# Fitting a nanobody to a pyrophosphokinase

A surface that mixes arginines, acidic side chains and hydrophobic patches poses an awkward chemical problem: a binder must cover the greasy parts without stranding a charge away from water. The target here, 2-amino-4-hydroxy-6-hydroxymethyldihydropteridine pyrophosphokinase from Desulfovibrionaceae, presents such a surface.

Target sequence: MTEAFICLGSNLGNPEQNLTDALERIENEEGIRIKTLSSVYFTEPQNVKEQPWFANRVACLECDEHLSATELLKILLRIEIELGRDRSGAAVRFGPRMIDLDILFFGQDVVTSELLTLPHPRMTERAFVLVPLAEIASDMALPGKKILVREALNALSYRVDGQKIWQDE

Starting nanobody (VHH) sequence: EVQLLESGGGLVQPGGSLRLSCAASGRGFSSYNYAWFRQAPGKERELVSEINIVGFTLYADSVKGRFTISRDNSKNTLYLQMNSLKPEDTAVYYCNADKSYLGDYKEYWGQGTLVTVSS

Predicted structure:
């Protein structure tokens, strides 16, 4: 079994339900089991204050040994496009899907390709990633970075109040 | 960054076929999601079809079974094969590229190509 960490994000439609729907589809996939989930966190939009807050969650997945990082990516991208077909009042914005599913890392894999870069190159810059990740894996070493999750989080300038997160651009 | 140029539009009779192309220039063609949108006179722009970086597709109900989206990463080109065309398909068709990358969102549009289906 390989442990993979993913970040789920949504700020369209019903964001918390979108995260739930995505997790249900992930749980139904052959060869994947959800091992651990963070709480849902809410992040203030940095660019436009009128937009809804982002709902974010981190999940630890157990993947069968034959399931590669690329195969996981294909599964997640299928789920994104399937959930993006809900047109009930949410068809307005071109671009963002109802749900974003990003792989943070996949076991100890180091990958650089057109499709996928692992560990995710921006995960240590984002409080909306590291806060929920630290909730479930504070003492874990980040693959390829030689620091712990809690150490990466402590290097950021951010504020948390309950489940709300603020971070300067 | 990506620049997009559509071609292949024109006048066609109902029941006819057209193939639209969208040539992409710039780096990273294979790492973007692509879509076709269309806008008829007096109407809002609507999604026609999309294809993501791993080849999964989605179609608007109005075109399902008649239109086929595809991408050729070796030629940096997106296609829309339109069969069994109807007058209601008359619109300007736009190519769209997007990429979401852990909070960073990029989106690019072409200038559009006109498709007219005369009744």

All structures and outcomes below come from computation, and none has been checked by experiment. Numbering runs sequentially along each chain and follows no antibody scheme. Each trial makes one swap in the binder and is compared with the baseline, the best design so far.

## The CDR3 loop and the CDR2 patch

The binder's D104, in CDR3, forms salt bridges with the target's R122 and R126. What does D104E do?

Computed binding goes down, so D104 stays. Glutamate keeps the bridges, while the binder's L58 loses contact with target R85. The longer side chain probably fits the spacing between loop and arginines less well.

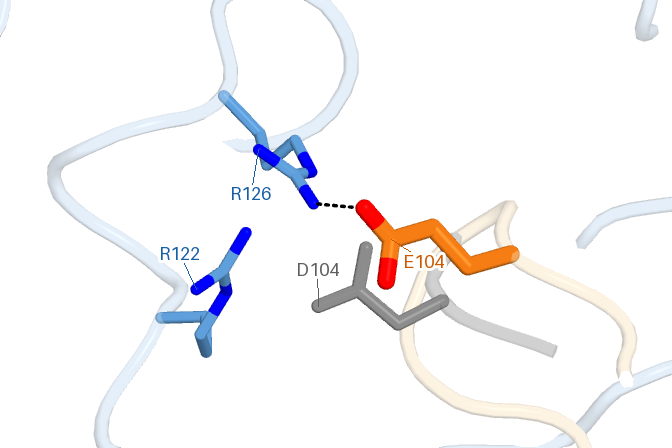
D104E beside target R122 and R126, with the old side chain gray, the new one orange and target residues blue. Throughout, dashed lines are the polar contacts of just the one model drawn; the discussion ignores those that don't recur across predictions.

Nearby, binder S100 hydrogen-bonds to D100 on a target strand. How does S100T fare?

Computed binding is about the same, and serine remains. Threonine rests against target D100 without the hydrogen bond, so packing may compensate for the lost polar contact.

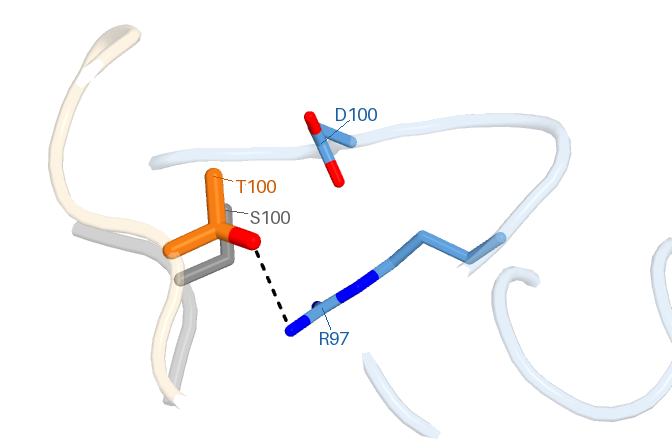
S100T with target R97 and D100.

Y105 of CDR3 lies against P96 in a target loop. What follows from Y105T?

The swap sends computed binding down and is dropped. The prediction gives no reliable placement from which to read contacts. A small side chain plausibly cannot replace the broad face of the ring.

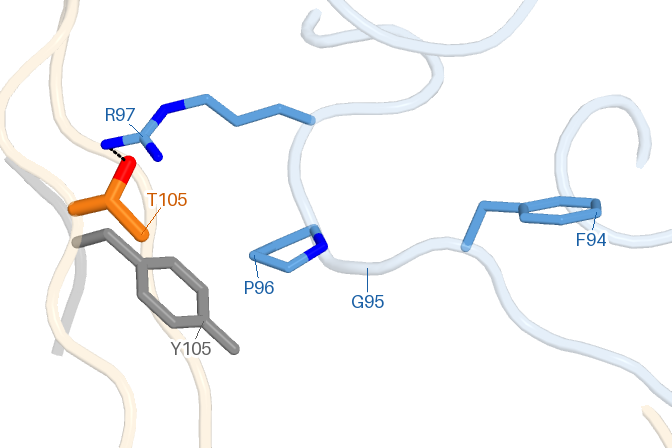
Y105T near target F94, G95, P96 and R97.

In CDR2, N52 hydrogen-bonds to the backbone of L77 in a target helix. What is the effect of N52V?

Computed binding goes down sharply, and N52 is retained. Where the valine would sit is uncertain. Its side chain cannot form hydrogen bonds, which suggests that the link to the target backbone helps position CDR2.

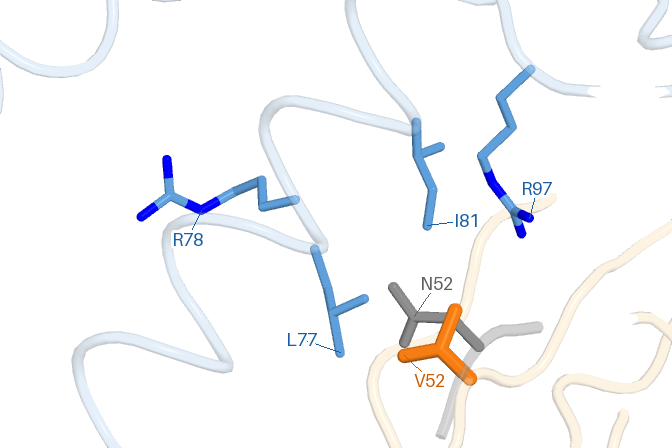
N52V with target L77, R78, I81 and R97.

The binder's Y101, in CDR3, packs against target H120, P121 and R122. What happens with Y101S?

Computed binding goes up, and Y101S enters the baseline. Serine hydrogen-bonds to target D102 and H120, although binder L102 loses its contact with target R122. A short hydroxyl side chain appears to suit this polar spot better than a bulky ring.

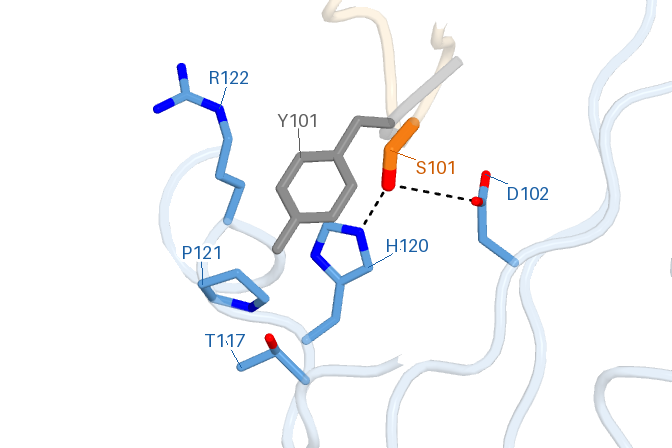
Y101S among target D102, T117, H120, P121 and R122.

Next door, binder L102 nestles among target C7, D102, L104, H120, M123, F128 and V129, and its backbone hydrogen-bonds to target D102 and R126. How does L102I compare?

With the isomer, computed binding goes down, so leucine stays. Isoleucine no longer reaches target C7 or L104 and loses the backbone bond to R126. Branching closer to the backbone probably keeps it from filling the pocket as deeply.

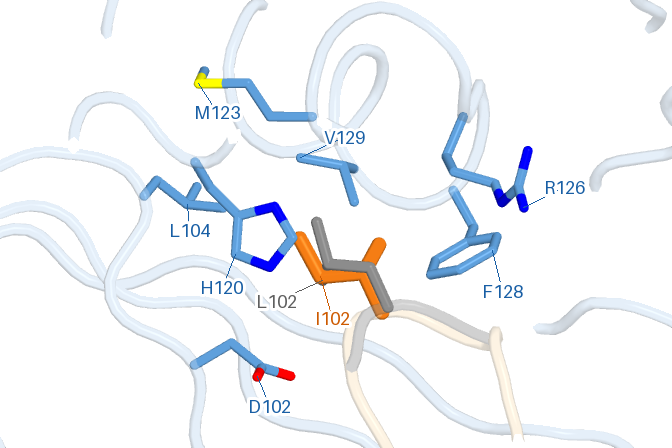
L102I among target D102, L104, H120, M123, R126, F128 and V129.

F56 of CDR2 leans on the target's helical K74 and R78. What does F56L change?

Computed binding holds roughly steady, and the baseline keeps F56. Leucine touches target R78 but not K74, and binder N52 loses its bond to the L77 backbone. An aromatic ring seems optional here, and that bond alone may not explain the large effect of N52V.

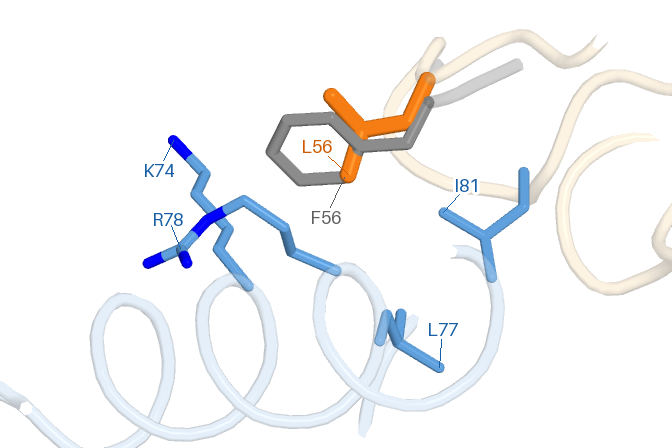
F56L beside target K74, L77, R78 and I81.

Binder D104 packs against target R122 while pairing with the charges of R122 and R126. What comes of D104V?

Computed binding goes down, and the swap is discarded. Valine only grazes target R126. Binder L102 loses its backbone bond to that arginine, and binder N52 trades its hydrogen bond for packing against target I81. Together with D104E, this suggests that both charge and length matter.

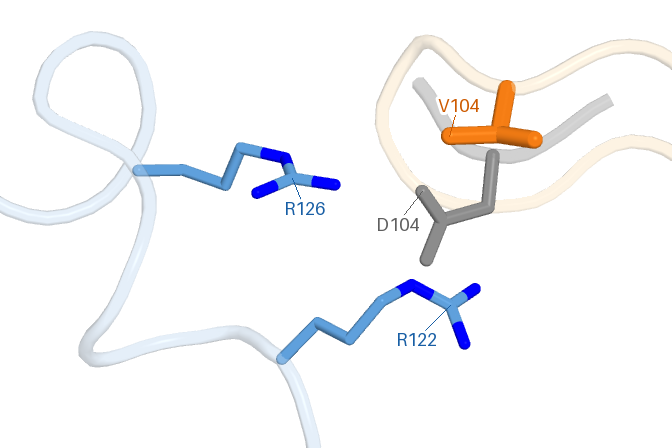
D104V with target R122 and R126.

## The rim: CDR3's flanks and CDR1

E107 of CDR3 has no consistent contact with the target. Does E107D make a difference?

Computed binding hardly moves, so E107 remains. Aspartate also finds no steady partner, though binder F56 gains contact with target I81. Shortening a peripheral side chain while keeping its charge apparently matters little.

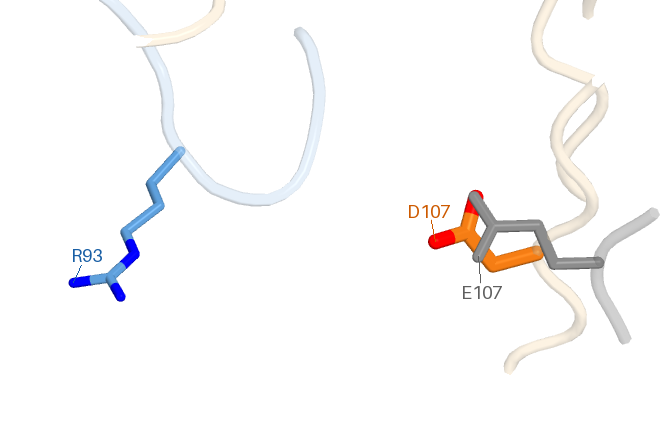
E107D near target R93.

Its neighbor in the binder, K106, likewise lacks a steady partner. What does K106E do?

Up goes computed binding, and K106E joins Y101S in the baseline. Glutamate makes no lasting contact itself, but binder E107 now packs against target F94, and binder F56 against target I81. The charge reversal may suit an arginine-rich surface or shift the loop, though no direct contact establishes either explanation.

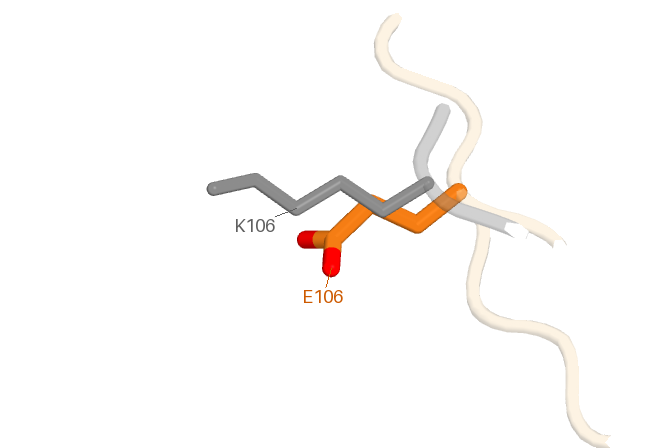
K106E, with no target residue close enough to be drawn.

In CDR1, S31 just brushes the target's E114. How does S31G turn out?

There is no clear change in computed binding, and serine is kept. Glycine has no steady contact. Elsewhere, binder E50 gains a salt bridge to target R97, and binder V54 and F56 reach target L115 and K74, respectively. The serine side chain probably contributes little.

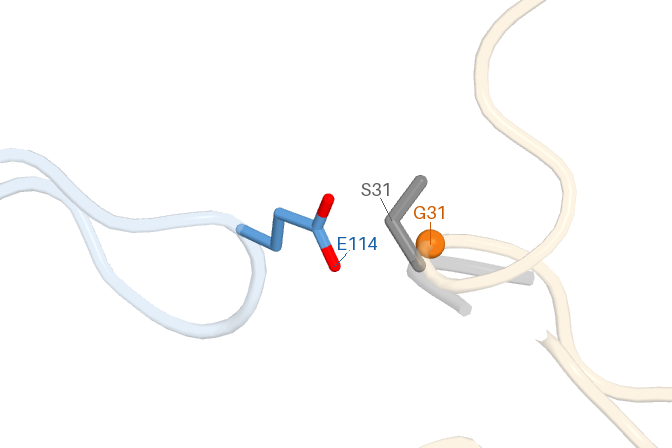
S31G near target E114.

K99 sits in CDR3 without regularly touching the target. What results from K99V?

Computed binding stays about level, leaving the baseline as it is. Valine finds no partner either. Binder S101 gains a hydrogen bond to target R122, while binder E107 leaves target F94. Removing a positive charge thus does not seem to help at every position.

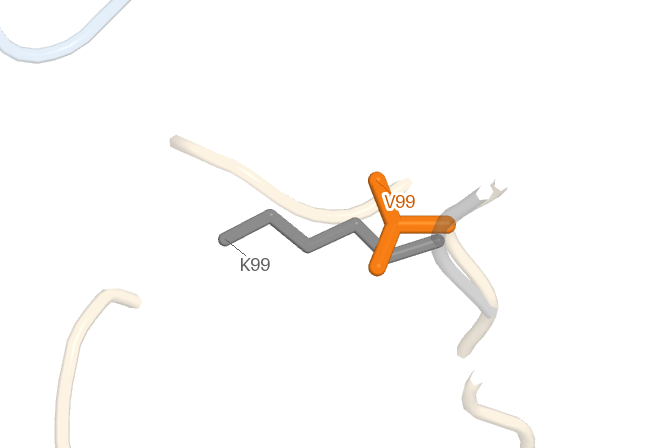
K99V, with no target residue near enough to show.

## Facing the target's arginine loop and helix

In the current baseline, binder Y105 rests against target R97. What is the outcome of Y105E?

Computed binding goes down, and tyrosine stays. Despite the nearby arginine, glutamate forms no steady contact. Binder S100 also loses its bond to target D100, and binder E107 its packing with target F94. Opposite charge appears to be a poor substitute for the ring's packing.

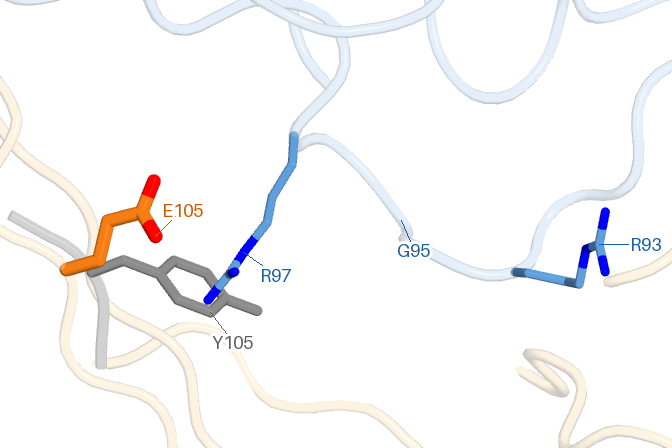
Y105E with target R93, G95 and R97.

L58 of CDR2 packs against the target's I81 and R85. How does the design respond to L58E?

The swap takes computed binding down and is not kept. Glutamate touches target I81 but forms no salt bridge with R85, and binder F56 loses contact with I81. A carboxylate is probably unwelcome on this hydrophobic patch.

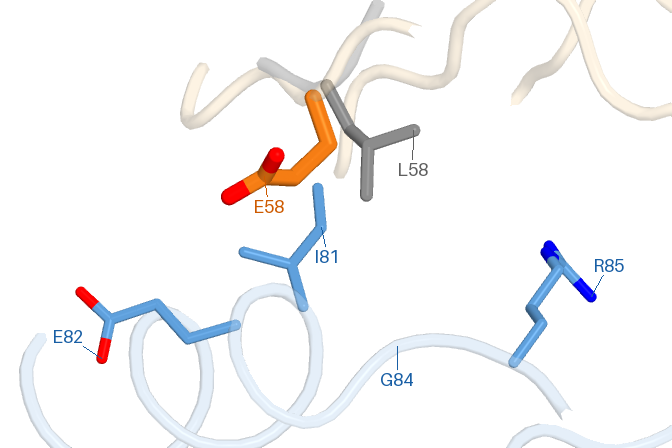
L58E beside target I81, E82, G84 and R85.

Also in CDR2, I53 sits against target L77 and L115. What does I53W bring?

Computed binding goes down by a large margin, so I53 remains. Tryptophan keeps those partners and adds target L73, while binder E50 and S101 gain polar links to target R97 and R122, respectively. These contacts do not explain the loss, but the large ring may crowd the site.

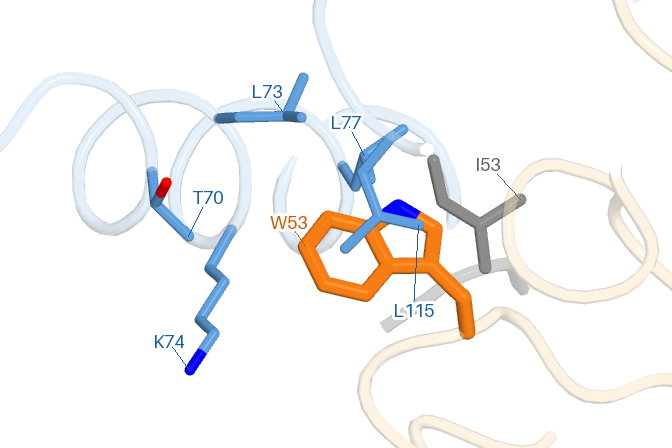
I53W among target T70, L73, K74, L77 and L115.

The ring of binder Y105 still lies against target R97. What about Y105R?

Computed binding goes down, and the baseline is unchanged. Arginine packs against target P96 instead. Charge repulsion may contribute, but since threonine and glutamate also lose ground, the missing ring is the likelier common cause.

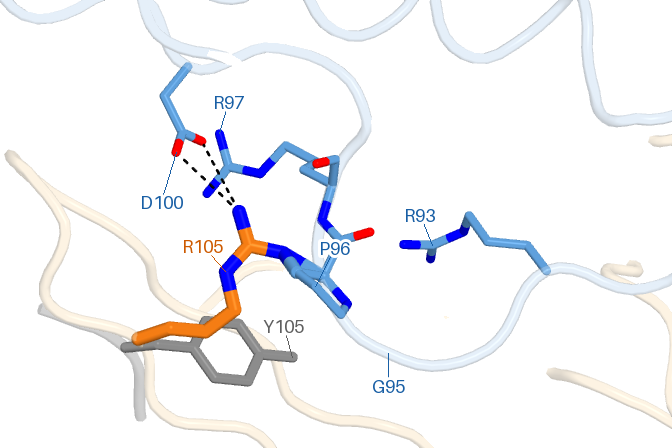
Y105R with target R93, G95, P96, R97 and D100.

D98 of CDR3 forms salt bridges with target R93 and R97. Where does D98F lead?

Computed binding goes up, and the swap is carried forward. The bridges disappear, and phenylalanine packs against target R93. An aromatic face can pair well with arginine, and it may cost less to remove from water than a carboxylate does.

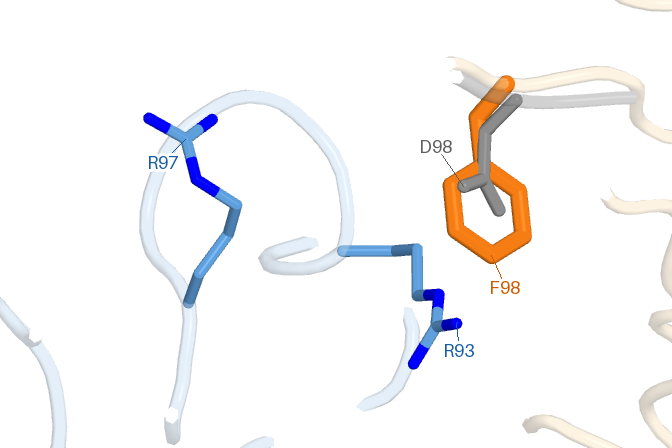
D98F beside target R93 and R97.

## The whole interface

The best design carries D98F/Y101S/K106E. Its computed binding is far above that of the start, and its interface is predicted with confidence.

Final sequence: EVQLLESGGGLVQPGGSLRLSCAASGRGFSSYNYAWFRQAPGKERELVSEINIVGFTLYADSVKGRFTISRDNSKNTLYLQMNSLKPEDTAVYYCNAFKSSLGDYEEYWGQGTLVTVSS

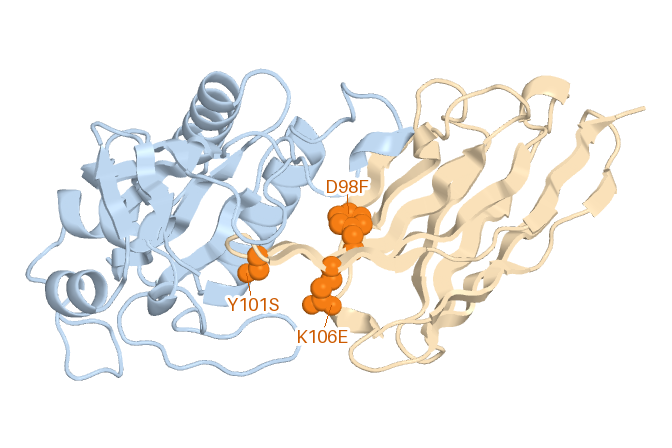
The final complex, with the target pale blue, the binder pale orange and the side chains that differ from the start as orange spheres.

In CDR3, the predictions favor leucine at binder position 102, reaching into the pocket lined by target C7, L104, M123, F128 and V129. Around it, they favor a small hydrogen-bonding serine at 101 and an aspartate at 104, facing target R122 and R126. Aromatic rings are preferred at binder positions 98 and 105, against target R93 and R97, so a target arginine does not always call for an acid. Glutamate is favored over lysine at binder position 106, apparently through an indirect effect.

In CDR2, the predictions favor asparagine at 52 and moderately sized hydrophobic residues at 53 and 58, along the target helix bearing L77 and I81. Binder positions 31, 56, 99, 100 and 107 each tolerate the one alternative tried.

For predicted binding, the changes to avoid in the binder are above all valine at 52 and tryptophan's bulk at 53. It also suffers from an acid at 58, isoleucine's branching at 102, a longer acid or a valine at 104, and loss of the ring at 105.